Point mutations in a nanobody designed against a DUF4325 domain-containing protein

The target was a DUF4325 domain-containing protein from Planctomycetia, of which the sequence below may be a single domain.

Target sequence: MTPIRVVELIGPVCVDPEDGAVLCQQTHTALAQGACAILDFSGVRTLTSSFLNSAVSCLFANFSVDALSQRLNWTGLDSTDEKLVHLVLKNAARYYNATPDQQAAILSASNRALED

Starting nanobody, numbered sequentially along the chain: QVQLVESGGGLVQAGGSLRLSCAASGFSVSTANMAWYRQAPGKEREWVAAIYGSTGYTKYADSVKGRFTISRDNAKNTVYLQMNSLKPEDTAVYYCYVYLDTAYWGQGTQVTVSA

A model of the two together, with the target as the first chain:
Amino acid sequence: MTPIRVVELIGPVCVDPEDGAVLCQQTHTALAQGACAILDFSGVRTLTSSFLNSAVSCLFANFSVDALSQRLNWTGLDSTDEKLVHLVLKNAARYYNATPDQQAAILSASNRALED
Amino acid sequence: QVQLVESGGGLVQAGGSLRLSCAASGFSVSTANMAWYRQAPGKEREWVAAIYGSTGYTKYADSVKGRFTISRDNAKNTVYLQMNSLKPEDTAVYYCYVYLDTAYWGQGTQVTVSA
Repeated sequence: MTPIRVVELIGPVCVDPEDGAVLCQQTHTALAQGACAILDFSGVRTLTSSFLNSAVSCLFANFSVDALSQRLNWTGLDSTDEKLVHLVLKNAARYYNATPDQQAAILSASNRALED
Repeated sequence: QVQLVESGGGLVQAGGSLRLSCAASGFSVSTANMAWYRQAPGKEREWVAAIYGSTGYTKYADSVKGRFTISRDNAKNTVYLQMNSLKPEDTAVYYCYVYLDTAYWGQGTQVTVSA
């Protein structure tokens, strides 16, 4: 399995949720074929939580947290972006293991915190 | 067998236009994630524009926004790059790209923009 080179698929600016959805679809296809997926961010200059949330959301909806931890790999990130990815993955895992009511509460709390 | 064949390059004066074509075989352009790249002499390969999946979402590098348009013709299984208001800095070899099971690249077509 060759790495998905994000700069090749998306370009160097990864900020929009639609870009994230493209990456999520491509990653899902690789994982659904039974392979490990490697996301290579070398050459990506801008990376946001908005993009990353969209990039992982369909994966947590379709694969268990354990499967993703073992089969989804991230490379080419600097220390700041590694922390951002870690935070996004942690929040997504918590959200997708929650009930619909818990999910609504989490989203409401997150929005209120950002306003404060 | 996946194959990408670029055409439509050439010499053009600044301010002019060209339309590049990428004829695809071995997969359908209507559902694929495809892009154009360019490489000027002595420079790294640069992402230019992309068209994604069945929705046709398009994205452009800042350096070409408003001047270049990516599109596709599903019946001809071909992706296009319409290049307007060309500048000397657009001089490069232009490559077509698709990611399926791995990345596939065309052989490139030369675009030269004279002052």

Every structure and outcome described here was computed, and none rests on a binding measurement.

The first design changed tyrosine 52 to isoleucine in CDR2 of the nanobody. Tyr52 had hydrogen-bonded to the backbone of target Leu9 and lain against Leu9 and Val22. The mutant came out behind the starting sequence in the prediction, so that sequence remained the reference. No reliable binding arrangement emerged for it. Isoleucine is hydrophobic but is shorter than tyrosine and has no hydroxyl, so it probably could not both cover the nonpolar patch and engage the target backbone.

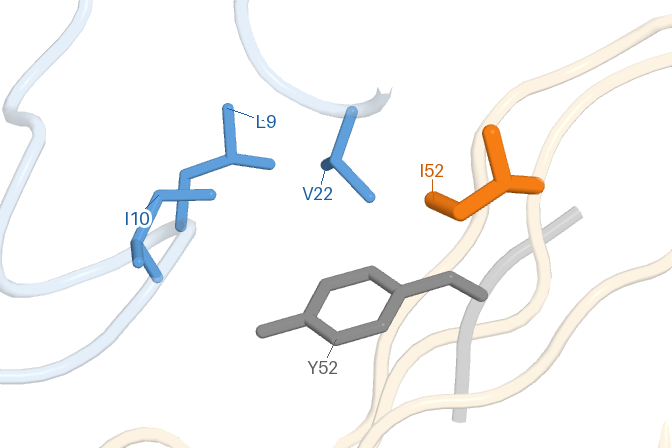
Tyrosine 52 to isoleucine, with the old side chain in gray, the new one in orange and target Leu9, Ile10 and Val22 in blue. Throughout, dashed lines are the polar contacts of just the one model drawn; the text follows the consensus of the predictions, so the two can differ.

A second CDR2 mutation, tyrosine 57 to asparagine, replaced a residue that rested against target Glu18 and formed a hydrogen bond with Asp19. This design underperformed in silico and was set aside. Its position on the target was uncertain. Asparagine can donate hydrogen bonds, but it may be too short to reach these acidic residues, and it offers little surface to lay along Glu18.

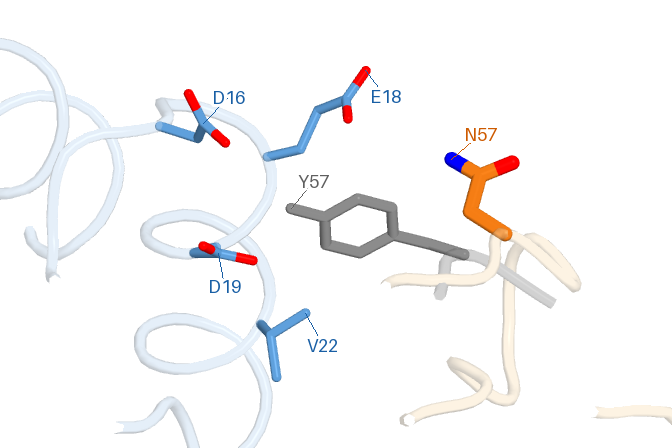
Tyrosine 57 to asparagine, shown with target Asp16, Glu18, Asp19 and Val22.

In CDR3, aspartate 101 was changed to serine. The aspartate had only grazed target Thr2. The modelled interface deteriorated, and the reference was kept. The mutant could not be placed with confidence, a result that so marginal a contact does not explain.

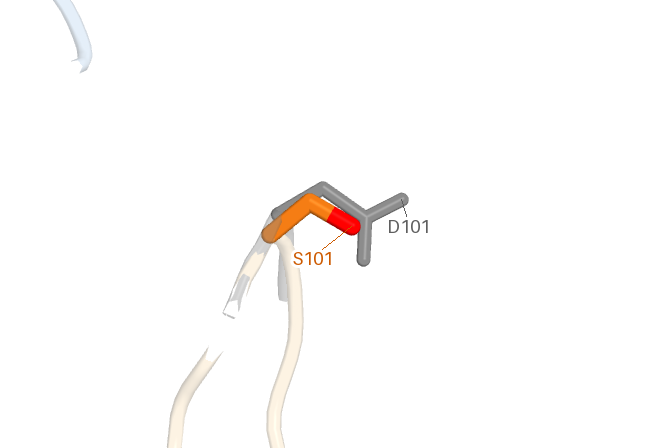
Aspartate 101 to serine, with no target residue close enough to be drawn.

The mutation of aspartate 101 to leucine put a hydrophobic side chain at the same site on the edge of the interface, near target Thr2. It too came out behind in the prediction and was dropped. Again there was no dependable model of the complex. Since a small polar residue and a larger nonpolar one both fared worse, the aspartate may have mattered for its charge or for the shape of CDR3, though the contacts establish neither.

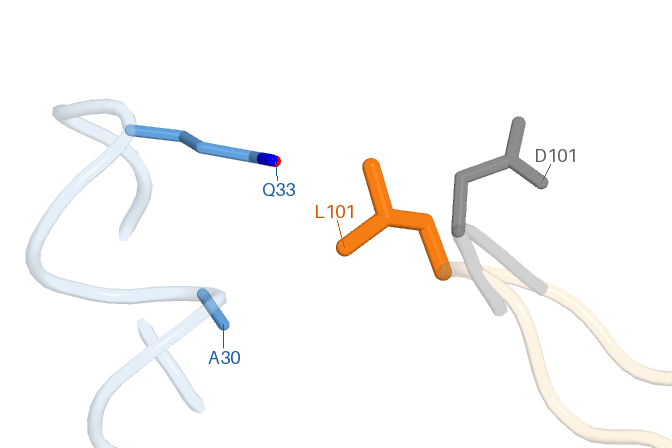
Aspartate 101 to leucine, shown with target Ala30 and Gln33.

The next design changed tyrosine 57 to arginine, at the nanobody position that met target Glu18 and hydrogen-bonded to Asp19. It outperformed the reference in silico and took its place. Arg57 formed salt bridges with target Asp16, Glu18 and Asp19 while still lying along Glu18. A long side chain ending in a positive charge appears well matched to this acidic cluster, since it kept the reach that asparagine lacked and added an attraction that tyrosine could not supply.

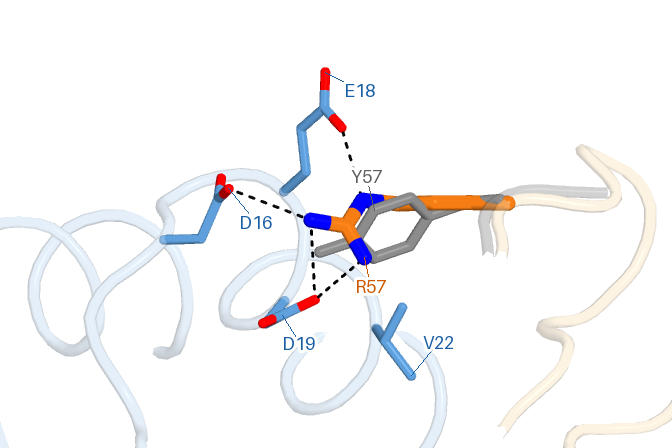
Tyrosine 57 to arginine, shown with target Asp16, Glu18, Asp19 and Val22.

With Arg57 in place, tyrosine 97 was changed to valine at the base of CDR3, where the aromatic ring had leaned on target Glu8. The modelled interface deteriorated sharply, and the mutation was not retained. The prediction settled on no trustworthy arrangement of the two proteins. Valine may have given up the flat contact with Glu8 while still occupying space near the backbone with its branched side chain.

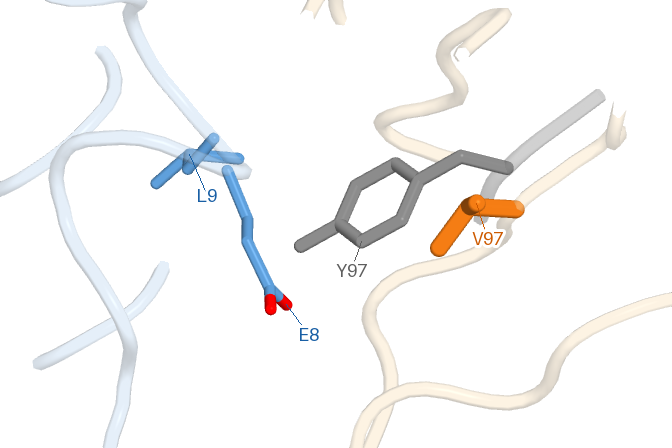
Tyrosine 97 to valine, shown with target Glu8 and Leu9.

In CDR1, asparagine 33 was changed to phenylalanine. Asn33 had touched target Leu9 and made a hydrogen bond to Gln26. The design fell far behind the reference in the prediction and was discarded. How it would sit on the target was left unresolved. Phenylalanine cannot make that hydrogen bond, and its ring was probably too large for the space beside Leu9 and Gln26.

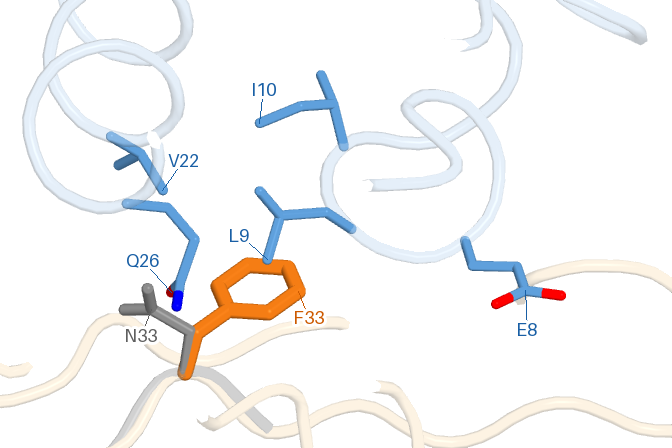
Asparagine 33 to phenylalanine, laid onto the pose of the earlier design and shown with target Glu8, Leu9, Ile10, Val22 and Gln26.

The mutation of tyrosine 97 to arginine exchanged the nanobody ring that lay against target Glu8 for a positively charged side chain. This design underperformed by a wide margin in silico, leaving the reference unchanged. It yielded no credible complex, and so no evidence of a salt bridge to Glu8. An opposite charge nearby was apparently not enough, perhaps because a long, flexible, charged group was hard to accommodate at this site.

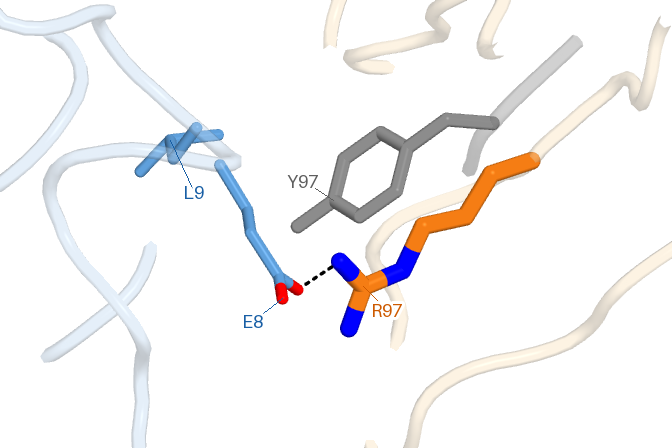
Tyrosine 97 to arginine, shown with target Glu8 and Leu9.

Leucine 100 was then changed to tryptophan in CDR3. Leu100 had engaged the target through a hydrogen bond from its own backbone to Gln26. The mutant came out behind in the prediction and was not carried forward. Its binding geometry was poorly defined. Tryptophan has the same backbone groups, so the cause is unclear, although its bulk may have disturbed the loop that presented them.

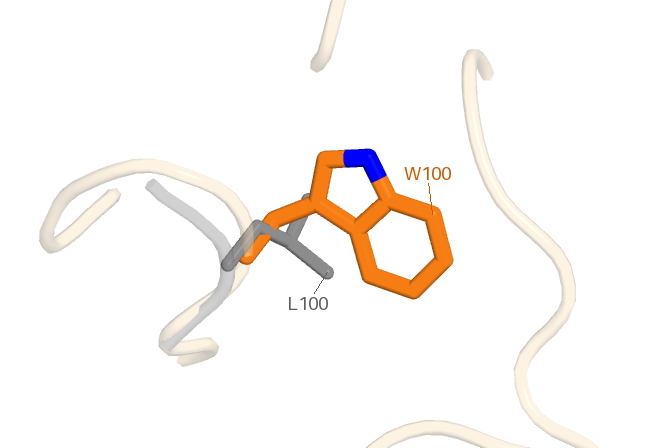
Leucine 100 to tryptophan, with no target residue near enough to appear.

At the neighbouring CDR3 position, tyrosine 99 was changed to phenylalanine. Tyr99 had hydrogen-bonded to the backbone of target Thr2 and made contact with Ile4 and Gln26. The modelled interface improved, and this design, carrying Arg57 and Phe99, became the reference. Phe99 lost the hydrogen bond, kept the contacts with Ile4 and Gln26, and added one with Pro3. The hydroxyl was evidently dispensable, and a wholly nonpolar ring may have settled more easily against the proline and isoleucine.

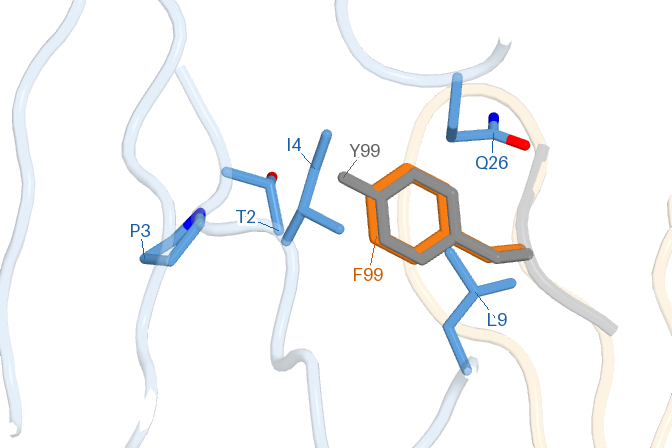
Tyrosine 99 to phenylalanine, shown with target Thr2, Pro3, Ile4, Leu9 and Gln26.

The following design changed tyrosine 97 to tryptophan. In the current reference, Tyr97 rested against both Glu8 and Leu9 of the target. The two designs came out about level in the prediction, so the reference stood. Trp97 preserved both contacts and added a hydrogen bond to Glu8. One flat aromatic group seemingly stood in for another, and the extra bond brought no evident net benefit.

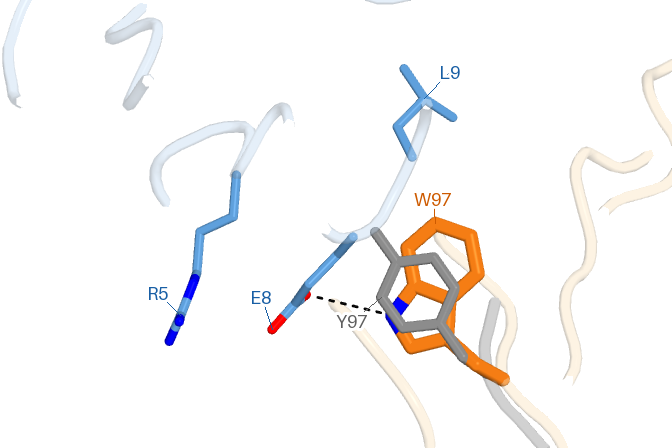
Tyrosine 97 to tryptophan, shown with target Arg5, Glu8 and Leu9.

The mutation of tyrosine 97 to glycine removed altogether the nanobody side chain that contacted target Glu8 and Leu9. This design greatly outperformed the reference in silico and replaced it. Gly97 made no consistent contact with the target, but the interface rearranged elsewhere. Framework Trp47 gained contact with target Glu8 and a hydrogen bond to its backbone, and Arg57 gained a hydrogen bond to the backbone of Glu18. Meanwhile Arg57 lost its salt bridge to Asp16, and Phe99 lost contact with Ile4.

Removing the side chain probably let the target sit differently against the nanobody framework, helped perhaps by the flexibility of glycine. On this reading, tyrosine and tryptophan supported one workable arrangement and glycine allowed a better one, whereas valine and arginine offered neither a flat ring nor free space.

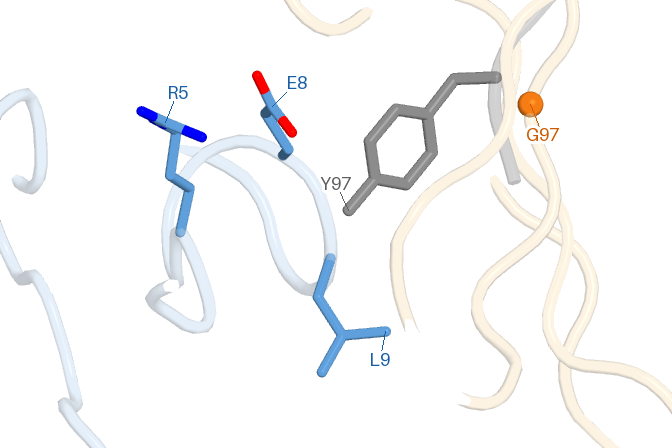
Tyrosine 97 to glycine, shown with target Arg5, Glu8 and Leu9.

The change of tyrosine 52 to isoleucine was repeated in the reference that now carried Arg57, Gly97 and Phe99. Here Tyr52 hydrogen-bonded to the backbone of target Leu9 and lay against Val22. The modelled interface deteriorated severely, and the tyrosine was retained. Ile52 only brushed Leu9 and Val22, and nanobody Arg57 lost its hydrogen bond to the backbone of Glu18. Together with the earlier result, this suggests that the length and hydroxyl of Tyr52 helped hold CDR2 against the target in both backgrounds.

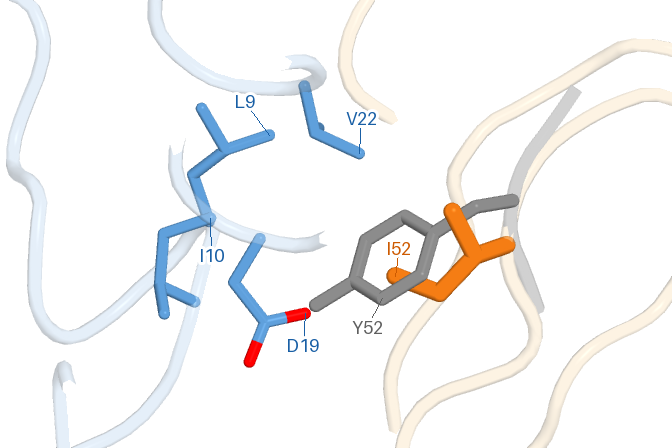
Tyrosine 52 to isoleucine, shown with target Leu9, Ile10, Asp19 and Val22.

Another design changed arginine 57 to isoleucine. The arginine had formed salt bridges with target Glu18 and Asp19, lain along Glu18 and hydrogen-bonded to its backbone. The mutant came out behind in the prediction, and Arg57 stayed. Ile57 made no lasting contact with the target. Hydrogen bonds to target Gln26 appeared from nanobody Asn33 and the backbone of Phe99, but apparently did not compensate. Like asparagine, isoleucine is short and uncharged, which probably left the acidic patch without its partner.

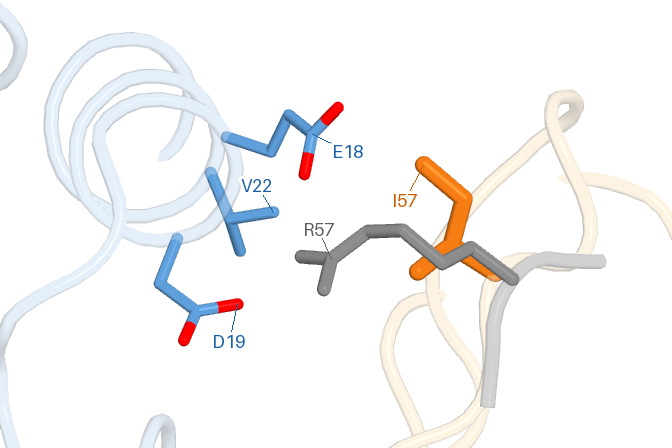
Arginine 57 to isoleucine, shown with target Glu18, Asp19 and Val22.

In CDR3, threonine 102 was changed to lysine. In the reference, Thr102 made only glancing contact with target Thr2. The modelled interface was essentially unchanged in quality, and the mutation was not adopted. Lys102 did rest against Thr2, but added contact at this peripheral site seemed to be worth little.

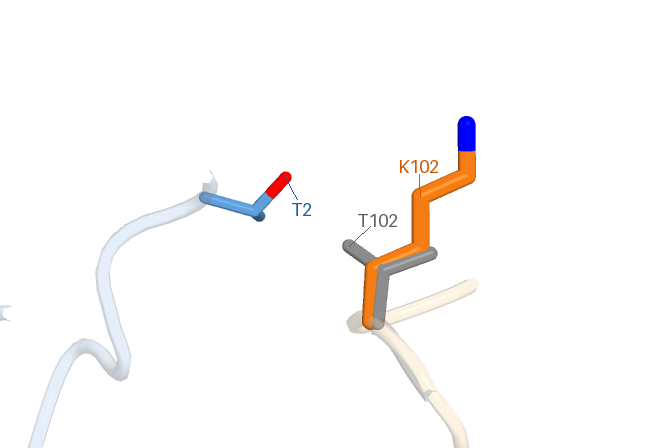
Threonine 102 to lysine, shown with target Thr2.

The mutation of threonine 102 to serine trimmed a methyl group from the same residue at the fringe of target Thr2. This design performed about as well as the reference in silico and did not displace it. Ser102 had no persistent target contact, while framework Arg45 gained a salt bridge to target Glu8. With a longer and a shorter residue both tolerated, position 102 appeared to contribute little.

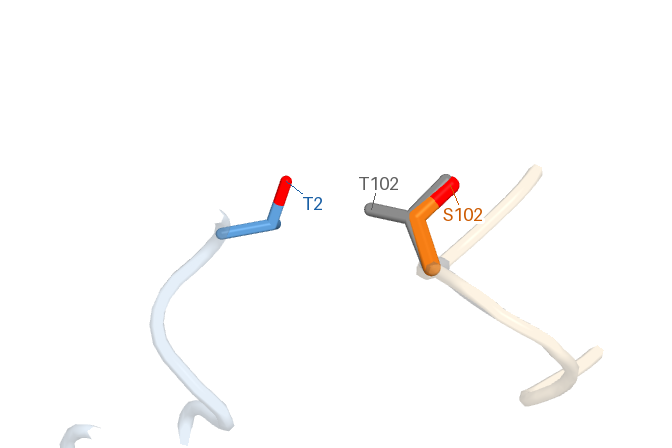
Threonine 102 to serine, shown with target Thr2.

In CDR1, asparagine 33 was changed to tyrosine. By this stage Asn33 only skimmed target Leu9, Val22, Gln25 and Gln26. The design came out far behind in the prediction, and the reference was kept. No convincing placement on the target was found. Tyrosine can form hydrogen bonds yet fared as poorly as phenylalanine had, which points to ring size as the likelier problem. A residue with only light contacts may still have little room to grow.

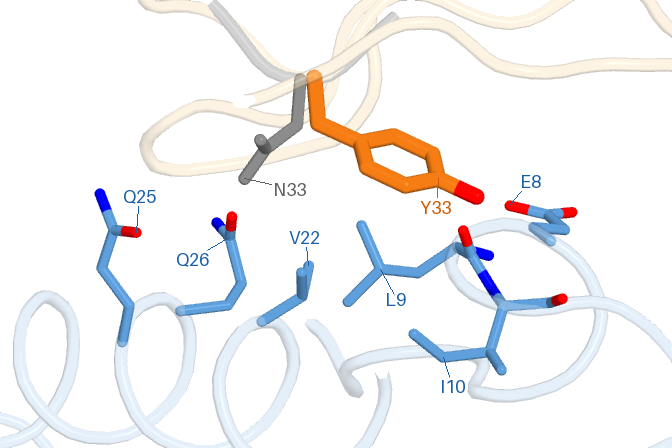
Asparagine 33 to tyrosine, superimposed on the pose of the earlier design and shown with target Glu8, Leu9, Ile10, Val22, Gln25 and Gln26.

The best design overall combined tyrosine 57 to arginine, tyrosine 97 to glycine and tyrosine 99 to phenylalanine. It far outperformed the starting nanobody in silico, and its interface was predicted with confidence.

Final nanobody: QVQLVESGGGLVQAGGSLRLSCAASGFSVSTANMAWYRQAPGKEREWVAAIYGSTGRTKYADSVKGRFTISRDNAKNTVYLQMNSLKPEDTAVYYCGVFLDTAYWGQGTQVTVSA

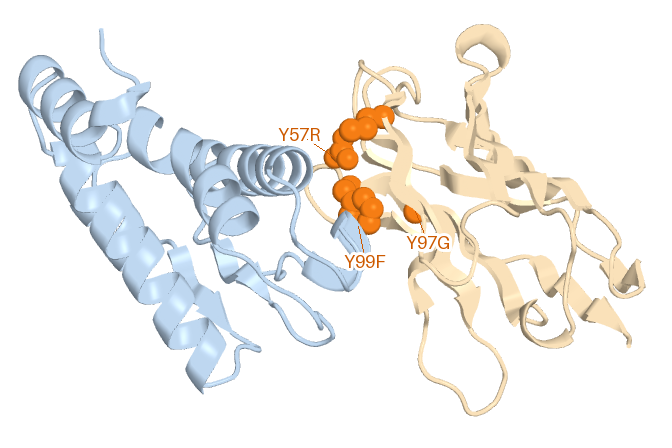
The whole final complex, with the target in pale blue, the nanobody in pale orange and the side chains that differ from the start as orange spheres.

The predictions favored a binder that covered the helical target residues Glu8 to Ile10 with aromatic side chains and hydrogen-bonded to their backbone. In the best design, nanobody Tyr37, Trp47, Phe99 and Trp105 surrounded target Glu8, with Trp47 also bonding to its backbone and reaching Ile10 and Gly11. Phe99 contacted Leu9 as well, while Tyr52 bonded to the Leu9 backbone and lay against Val22. The acidic Glu18 and Asp19 were best met by long, positively charged side chains. Arg57 paired with both, and Lys59 paired with Asp19 while bonding to the backbone of Ile10 and Val13. The backbone of Leu100 engaged target Gln26. The framework residues and Lys59 were never mutated, so their importance is inferred from contacts alone.

Among the nanobody residues tested, the predictions favored tyrosine at 52, arginine at 57, phenylalanine at 99 and no side chain at 97, while position 102 was tolerant. They disfavored aromatic rings at 33, isoleucine at 52, short uncharged residues at 57, valine or arginine at 97, tryptophan at 100, and serine or leucine in place of Asp101.